Q: What chemical problem does this site pose for a binder?

A: The target, an AhpD family alkylhydroperoxidase from Chelatococcus, presents a mostly helical surface where aromatic and other nonpolar side chains lie among charges of both signs. A 65-residue minibinder has to cover the greasy patches while accommodating the polar groups beside them. All structures and outcomes here are computed, not measured.

Q: Then here are the sequences.

Target: MRTIKAYDIIPDIFTAARRLNGDIEALGLDMRLVELVKTRASQMNGCAYCVHMHAGSAVKKYGEKPERLYLLPAWRESTAFDARERAALACAEAMTRMDDHAAIVEAATGLDAHFSEKEVVALTALLAMINFWNRIAVGFGTQHPPV

Starting binder: SPVSLHEVQAEVDDMTLEEAVEHLRPAMEQLIEDMKTADDEETKELKRKLRYLKVTYEEEKRKAQ

The starting binder is the working design until a variant improves on it. What do p.Thr16Ile and p.Leu17Arg do together?

A: The pair is predicted to be very harmful. Binder Leu17 rests against target Lys61, which loop residue Thr16 only grazes, and the variant has no reliable placement on the target. Arginine beside lysine may cause repulsion, but either edit could be responsible.

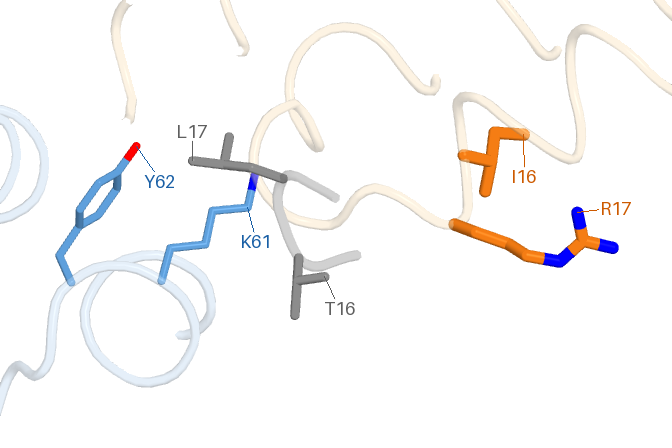
p.Leu17Arg and p.Thr16Ile, overlaid on the earlier pose near target Lys61 and Tyr62, with old side chains gray, new ones orange and target residues blue. Dashes in these pictures mark polar contacts in a single prediction; a bond that most other predictions lack is treated as absent in the text.

Q: What about p.Thr56Ser, in the binder's third helix?

A: It is predicted to be harmful. Both side chains only brush target Arg18, and binder Glu60 even gains a salt bridge to that arginine. The contacts don't explain the setback, though threonine's methyl group may offer a little useful bulk.

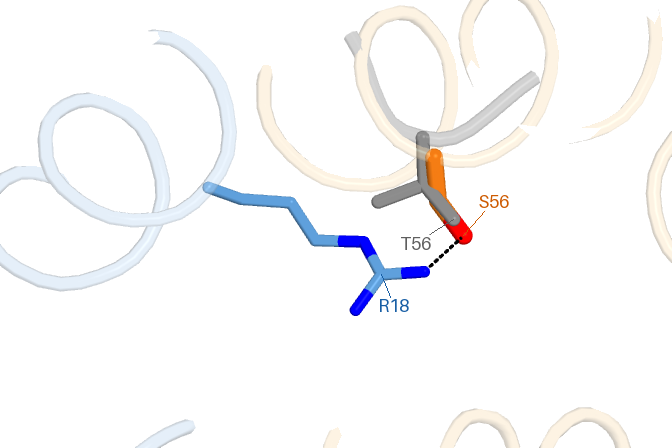
p.Thr56Ser beside target Arg18.

Q: And p.His6Gln, in the first helix?

A: This edit is predicted to be helpful and enters the working design. Histidine lies against target Lys5 and Thr142. Glutamine keeps Lys5, trades Thr142 for Tyr7, and adds hydrogen bonds to the backbone of target Ala6 and Tyr7, while the backbone bond to target Asp8 persists. Its flexible amide probably reaches polar groups that the stiffer ring cannot.

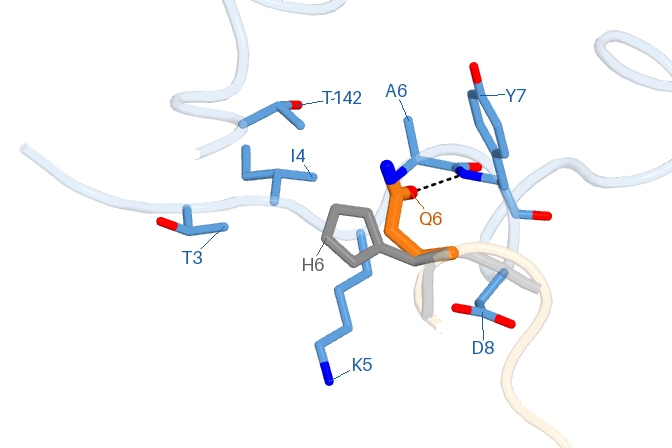
p.His6Gln among target Lys5, Ala6, Tyr7, Asp8 and Thr142.

Q: How does p.Ala10Glu fare with p.Arg48Phe?

A: The prediction is harmful. Glu10, in the first helix, reaches target Tyr49 and Thr142, where alanine only skims Tyr49. Phe48, in the third, still covers target Pro11 and Asp12 but cannot form arginine's salt bridge to Asp12. That loss could matter, as could crowding a carboxylate against a ring.

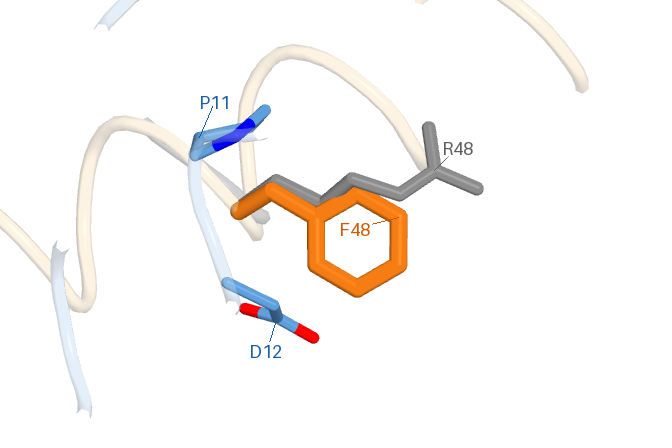
p.Arg48Phe beside target Pro11 and Asp12.

Q: Does p.Glu60Asn change anything?

A: It is predicted to be harmless, with no real gain, so the working design stands. Binder Glu60, in the third helix, scarcely meets target Lys61, and asparagine has no lasting partner. Binder Arg62 gains a hydrogen bond to the backbone of target Gly22, while binder Tyr52 loses its packing on target Arg18. The charge at position 60 seems dispensable.

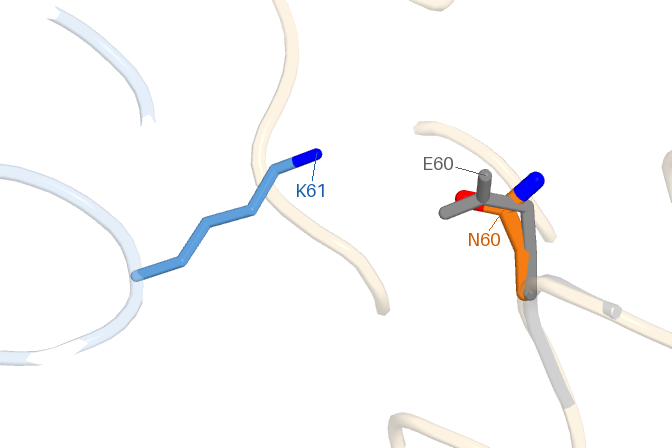
p.Glu60Asn near target Lys61.

Q: Suppose p.Leu5Ile comes with p.Glu60Gln?

A: Neutral is the prediction, and neither is kept. Binder Ile5 retains leucine's contact with target Tyr7 and backbone bond to Asp8, and also packs against Asp8 and Pro11. Gln60 finds no stable partner, and binder Tyr52 again slips off target Arg18. Touching more residues need not improve a design.

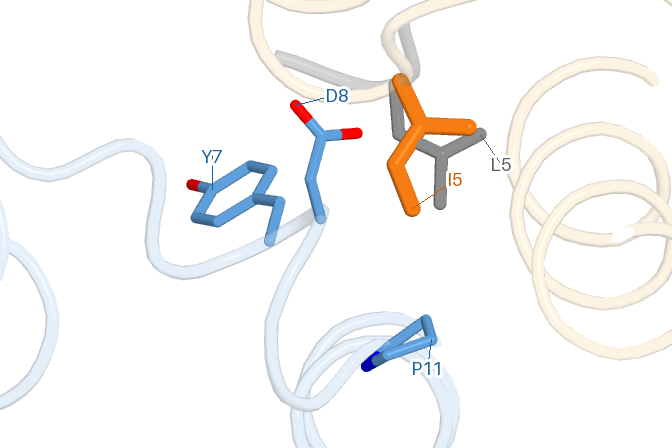
p.Leu5Ile beside target Tyr7, Asp8 and Pro11.

Q: What happens with p.Asp14Glu and p.Tyr52Glu?

A: They are predicted to be severely harmful, leaving no trustworthy pose. In the working design, binder Asp14 holds target Lys60 through a salt bridge and a backbone hydrogen bond. Binder Tyr52, in the third helix, lies against target Tyr7, Phe14 and Arg18 and bonds to Thr15. Putting a charge in that aromatic patch is plausibly costly, although the longer acid at position 14 may contribute.

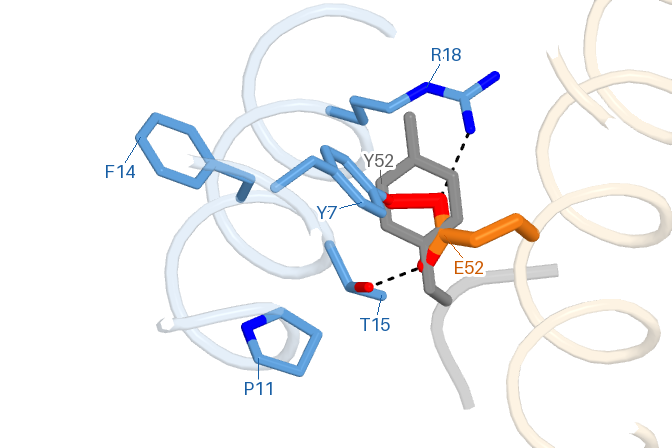
p.Tyr52Glu among target Tyr7, Phe14, Thr15 and Arg18.

Q: How about p.Val3Tyr with p.Asp13Asn?

A: This variant is predicted to be strongly harmful. Binder Val3, in the opening loop, grazes target Asp8, and tyrosine makes no lasting contact. Binder Asn13 stays against target Met53 but gives up aspartate's hydrogen bond to Tyr49 for one to the Met53 backbone. Binder Gln6 also loses its bonds to target Ala6 and Asp8, and binder Asp14 its salt bridge, suggesting that the whole first helix is disturbed.

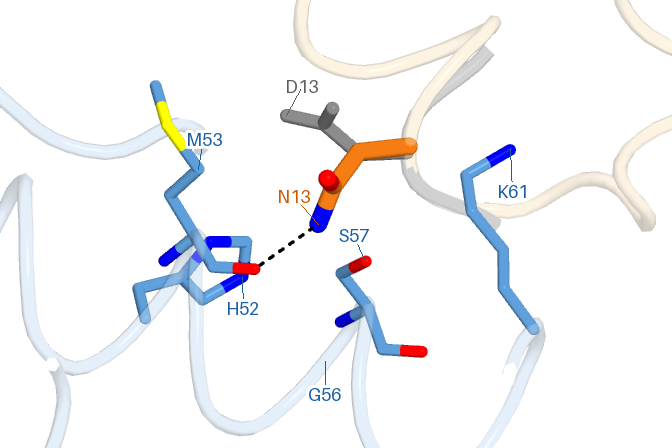
p.Asp13Asn near target His52, Met53 and Lys61, with the old binder overlaid on the new pose.

Q: And p.Ala10Met with p.Thr56Val?

A: Together they are predicted to be helpful, and both join the working design. Two marginal contacts become real packing: binder Met10 against target Tyr49 and Thr142, and binder Val56 against target Arg18. Glutamate at position 10 reaches the same pair, so methionine's uncharged chain may be the better match. Valine replaces a hydroxyl with a methyl, which could suit arginine's hydrocarbon stem. The credit can't be divided.

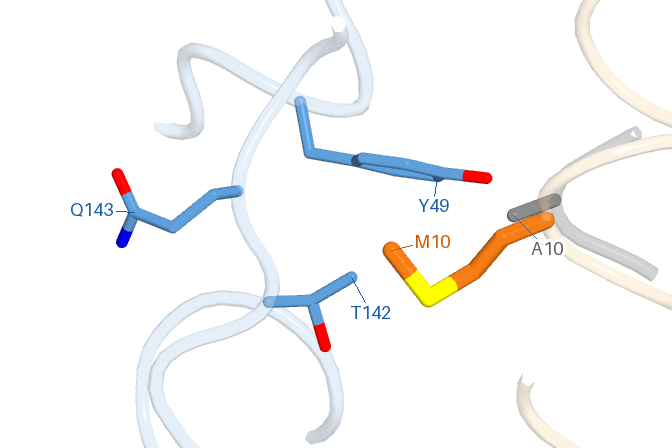
p.Ala10Met beside target Tyr49, Thr142 and Gln143.

Q: What follows from p.Asp13Glu and p.Tyr52Phe?

A: The combination is predicted to be very harmful. Binder Glu13 keeps target Met53 but loses Tyr49. Binder Phe52 packs on the same residues as tyrosine, without the hydrogen bonds to target Thr15 and Arg18. Binder Met10 gains target Pro145, but Leu5 and Gln9 leave target Tyr7, Gln6 loses its bond to target Asp8, and Glu59 nears target Glu25. Conservative edits can apparently upset polar geometry, though neither is isolated here.

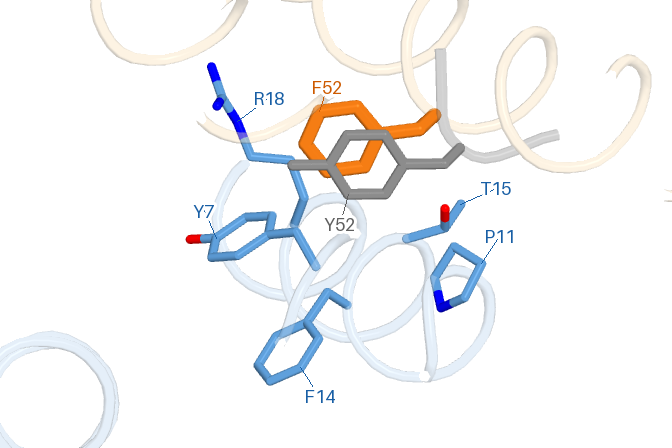
p.Tyr52Phe among target Tyr7, Phe14, Thr15 and Arg18.

Q: What does p.Glu59Asp do?

A: It is predicted to be harmless but no better, and isn't adopted. Binder Glu59, late in the third helix, rests on target Gly22. The shorter aspartate loses that contact and sits near the like charge of target Glu25, seemingly at little cost.

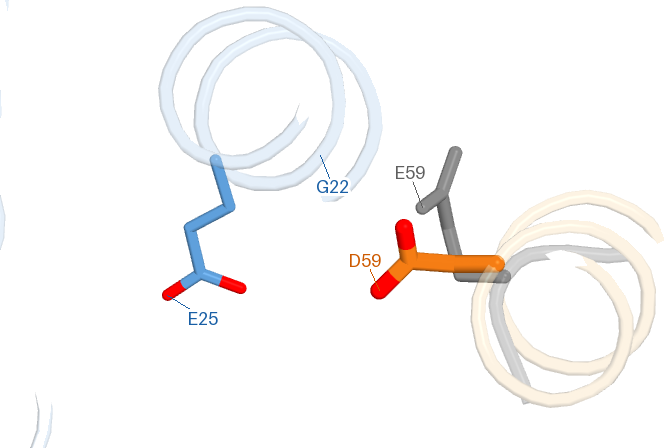
p.Glu59Asp near target Gly22 and Glu25.

Q: And p.Gln6Arg together with p.Tyr52Lys?

A: The predicted effect is severely harmful, and no dependable pose emerges. The edits remove both the amide that bonds to the target's backbone and the ring that lies on target Tyr7 and Phe14. They also put positive charges near target Lys5 and Arg18, respectively, so either could be damaging.

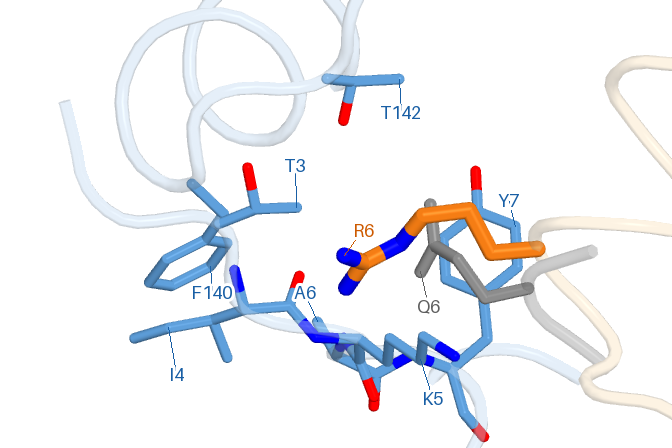
p.Gln6Arg, overlaid on the earlier pose near target Lys5, Ala6, Tyr7 and Thr142.

Q: How do p.Tyr52Trp and p.Glu59Lys turn out?

A: They are predicted to be highly harmful, with the binder's placement left uncertain. Tryptophan may be too bulky for tyrosine's niche between target Tyr7, Phe14, Thr15 and Arg18. Lysine replaces the glutamate on target Gly22, and without a reliable pose its share is unknown.

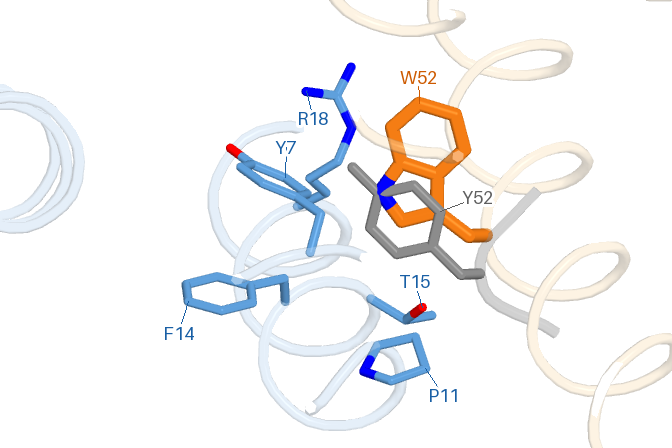
p.Tyr52Trp among target Tyr7, Phe14, Thr15 and Arg18.

Q: What about p.Ser4Met plus p.Glu59Gly?

A: This pair is predicted to be harmful. Binder Ser4, just before the first helix, hydrogen-bonds to target Asp8, whereas methionine can only lean on it. Gly59 loses target Gly22 and may loosen its own helix. Binder Arg62 gains a bond to the Gly22 backbone, but binder Tyr52 leaves target Tyr7. Either edit could account for the decline.

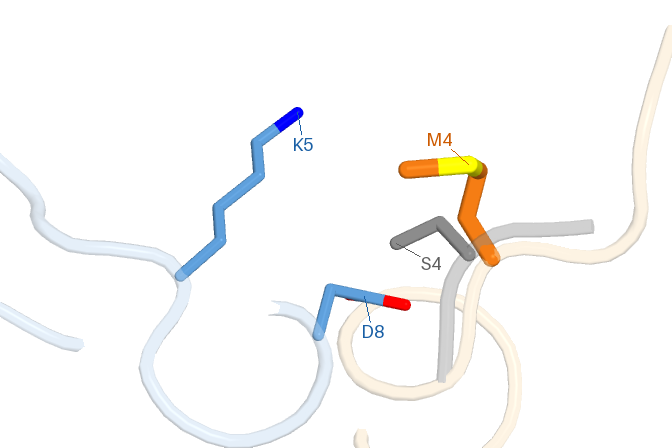
p.Ser4Met beside target Lys5 and Asp8.

Q: And p.Leu17Phe with p.Glu58Ala?

A: They are predicted to be helpful, and the working design takes both. Binder Phe17, in the second helix, keeps leucine's contact with target Lys61 and extends to Tyr62, plausibly a good neighbour for a ring. Position 58 has no steady contact before or after, but alanine could stabilize its helix, so credit remains uncertain.

Elsewhere, the backbone of binder Met15 bonds to target Lys61, and binder Lys49 forms a salt bridge with target Asp8. Binder Glu59 moves off target Gly22 toward Glu25, and binder Arg62 leaves target Ala26.

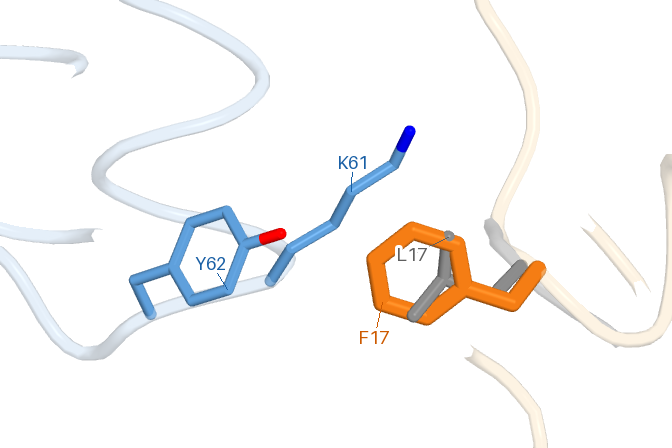
p.Leu17Phe beside target Lys61 and Tyr62.

Q: What is the effect of p.Glu59Thr?

A: It is predicted to be harmless, without improvement, so glutamate stays. Threonine removes the like-charge pairing with target Glu25 and settles on Gly22. Binder Val55 gains target Thr15, and binder Arg62 bonds to target Gly22 and Asp23. These gains may be offset as binder Asp13, Phe17 and Tyr52 lose packing on target Tyr49, Lys61 and Tyr7, respectively.

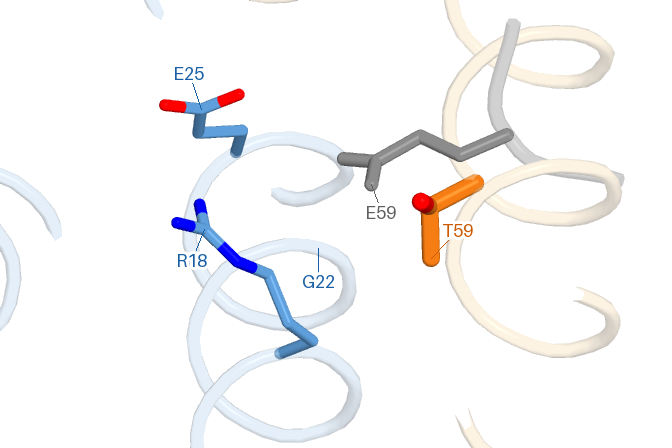
p.Glu59Thr near target Arg18, Gly22 and Glu25.

Q: And p.Arg48Phe by itself?

A: Alone, it is predicted to be very harmful. Both side chains cover target Pro11 and Asp12, and in this working design arginine shows no salt bridge to lose. Binder Glu59 and Arg62 gain polar contacts with target Asn21 and Glu25, while binder Met10 loses target Tyr49 and Phe17 loses target Lys61. The local contacts don't explain so large an effect, but a rigid ring beside an acid may fit poorly and shift the binder.

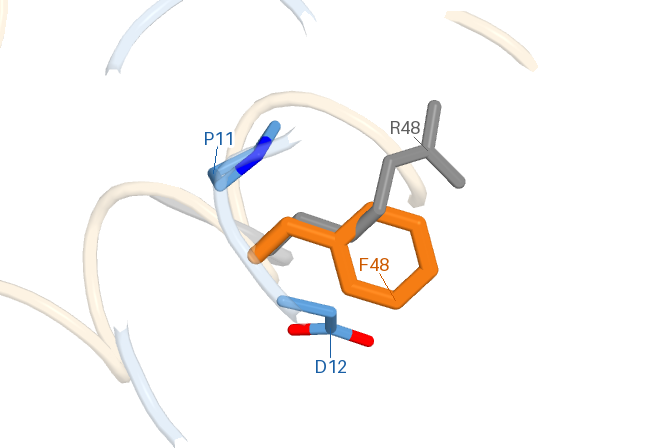
p.Arg48Phe beside target Pro11 and Asp12.

Q: Which design is best overall?

A: The one carrying p.His6Gln, p.Ala10Met, p.Leu17Phe, p.Thr56Val and p.Glu58Ala. It is predicted to be far better than the start, with a confidently modelled interface.

Final binder: SPVSLQEVQMEVDDMTFEEAVEHLRPAMEQLIEDMKTADDEETKELKRKLRYLKVVYAEEKRKAQ

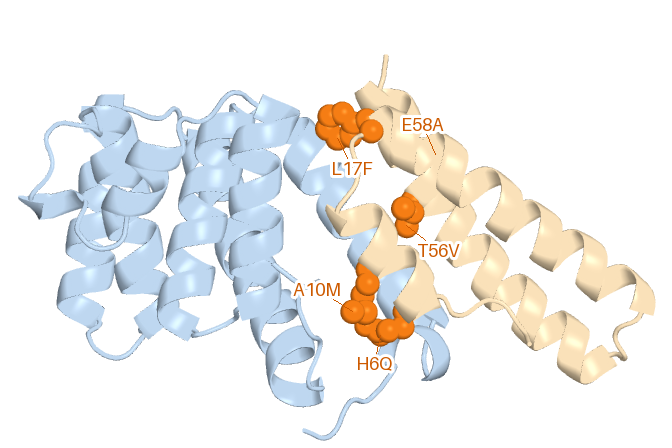
The final complex, with the target pale blue, the binder pale orange and side chains that differ from the start as orange spheres.

Q: So what does this target want from a binder?

A: The predictions favor an amide at binder position 6 for the backbone of target Ala6 and Tyr7, the only gain traced to a single edit. They also favor nonpolar side chains, each introduced in a pair: Met10 for target Tyr49 and Thr142, Phe17 for target Lys61 and Tyr62, and Val56 near target Arg18.

They favor keeping binder Tyr52 on the patch around target Tyr7 and Phe14, Asp13 bonded to target Tyr49, and Ser4 bonded to target Asp8, although these are only ever replaced alongside other edits. Binder Lys49, Arg51 and Lys63 supply positive partners for target Asp8, Asp12 and Glu25.

Binder position 59 tolerates aspartate or threonine, and position 60 a neutral amide. The clearest things to avoid are phenylalanine in place of binder Arg48 and serine at position 56. Less certainly, the predictions disfavor new positive charges at positions 6, 17 and 52, beside the target's own lysines and arginine.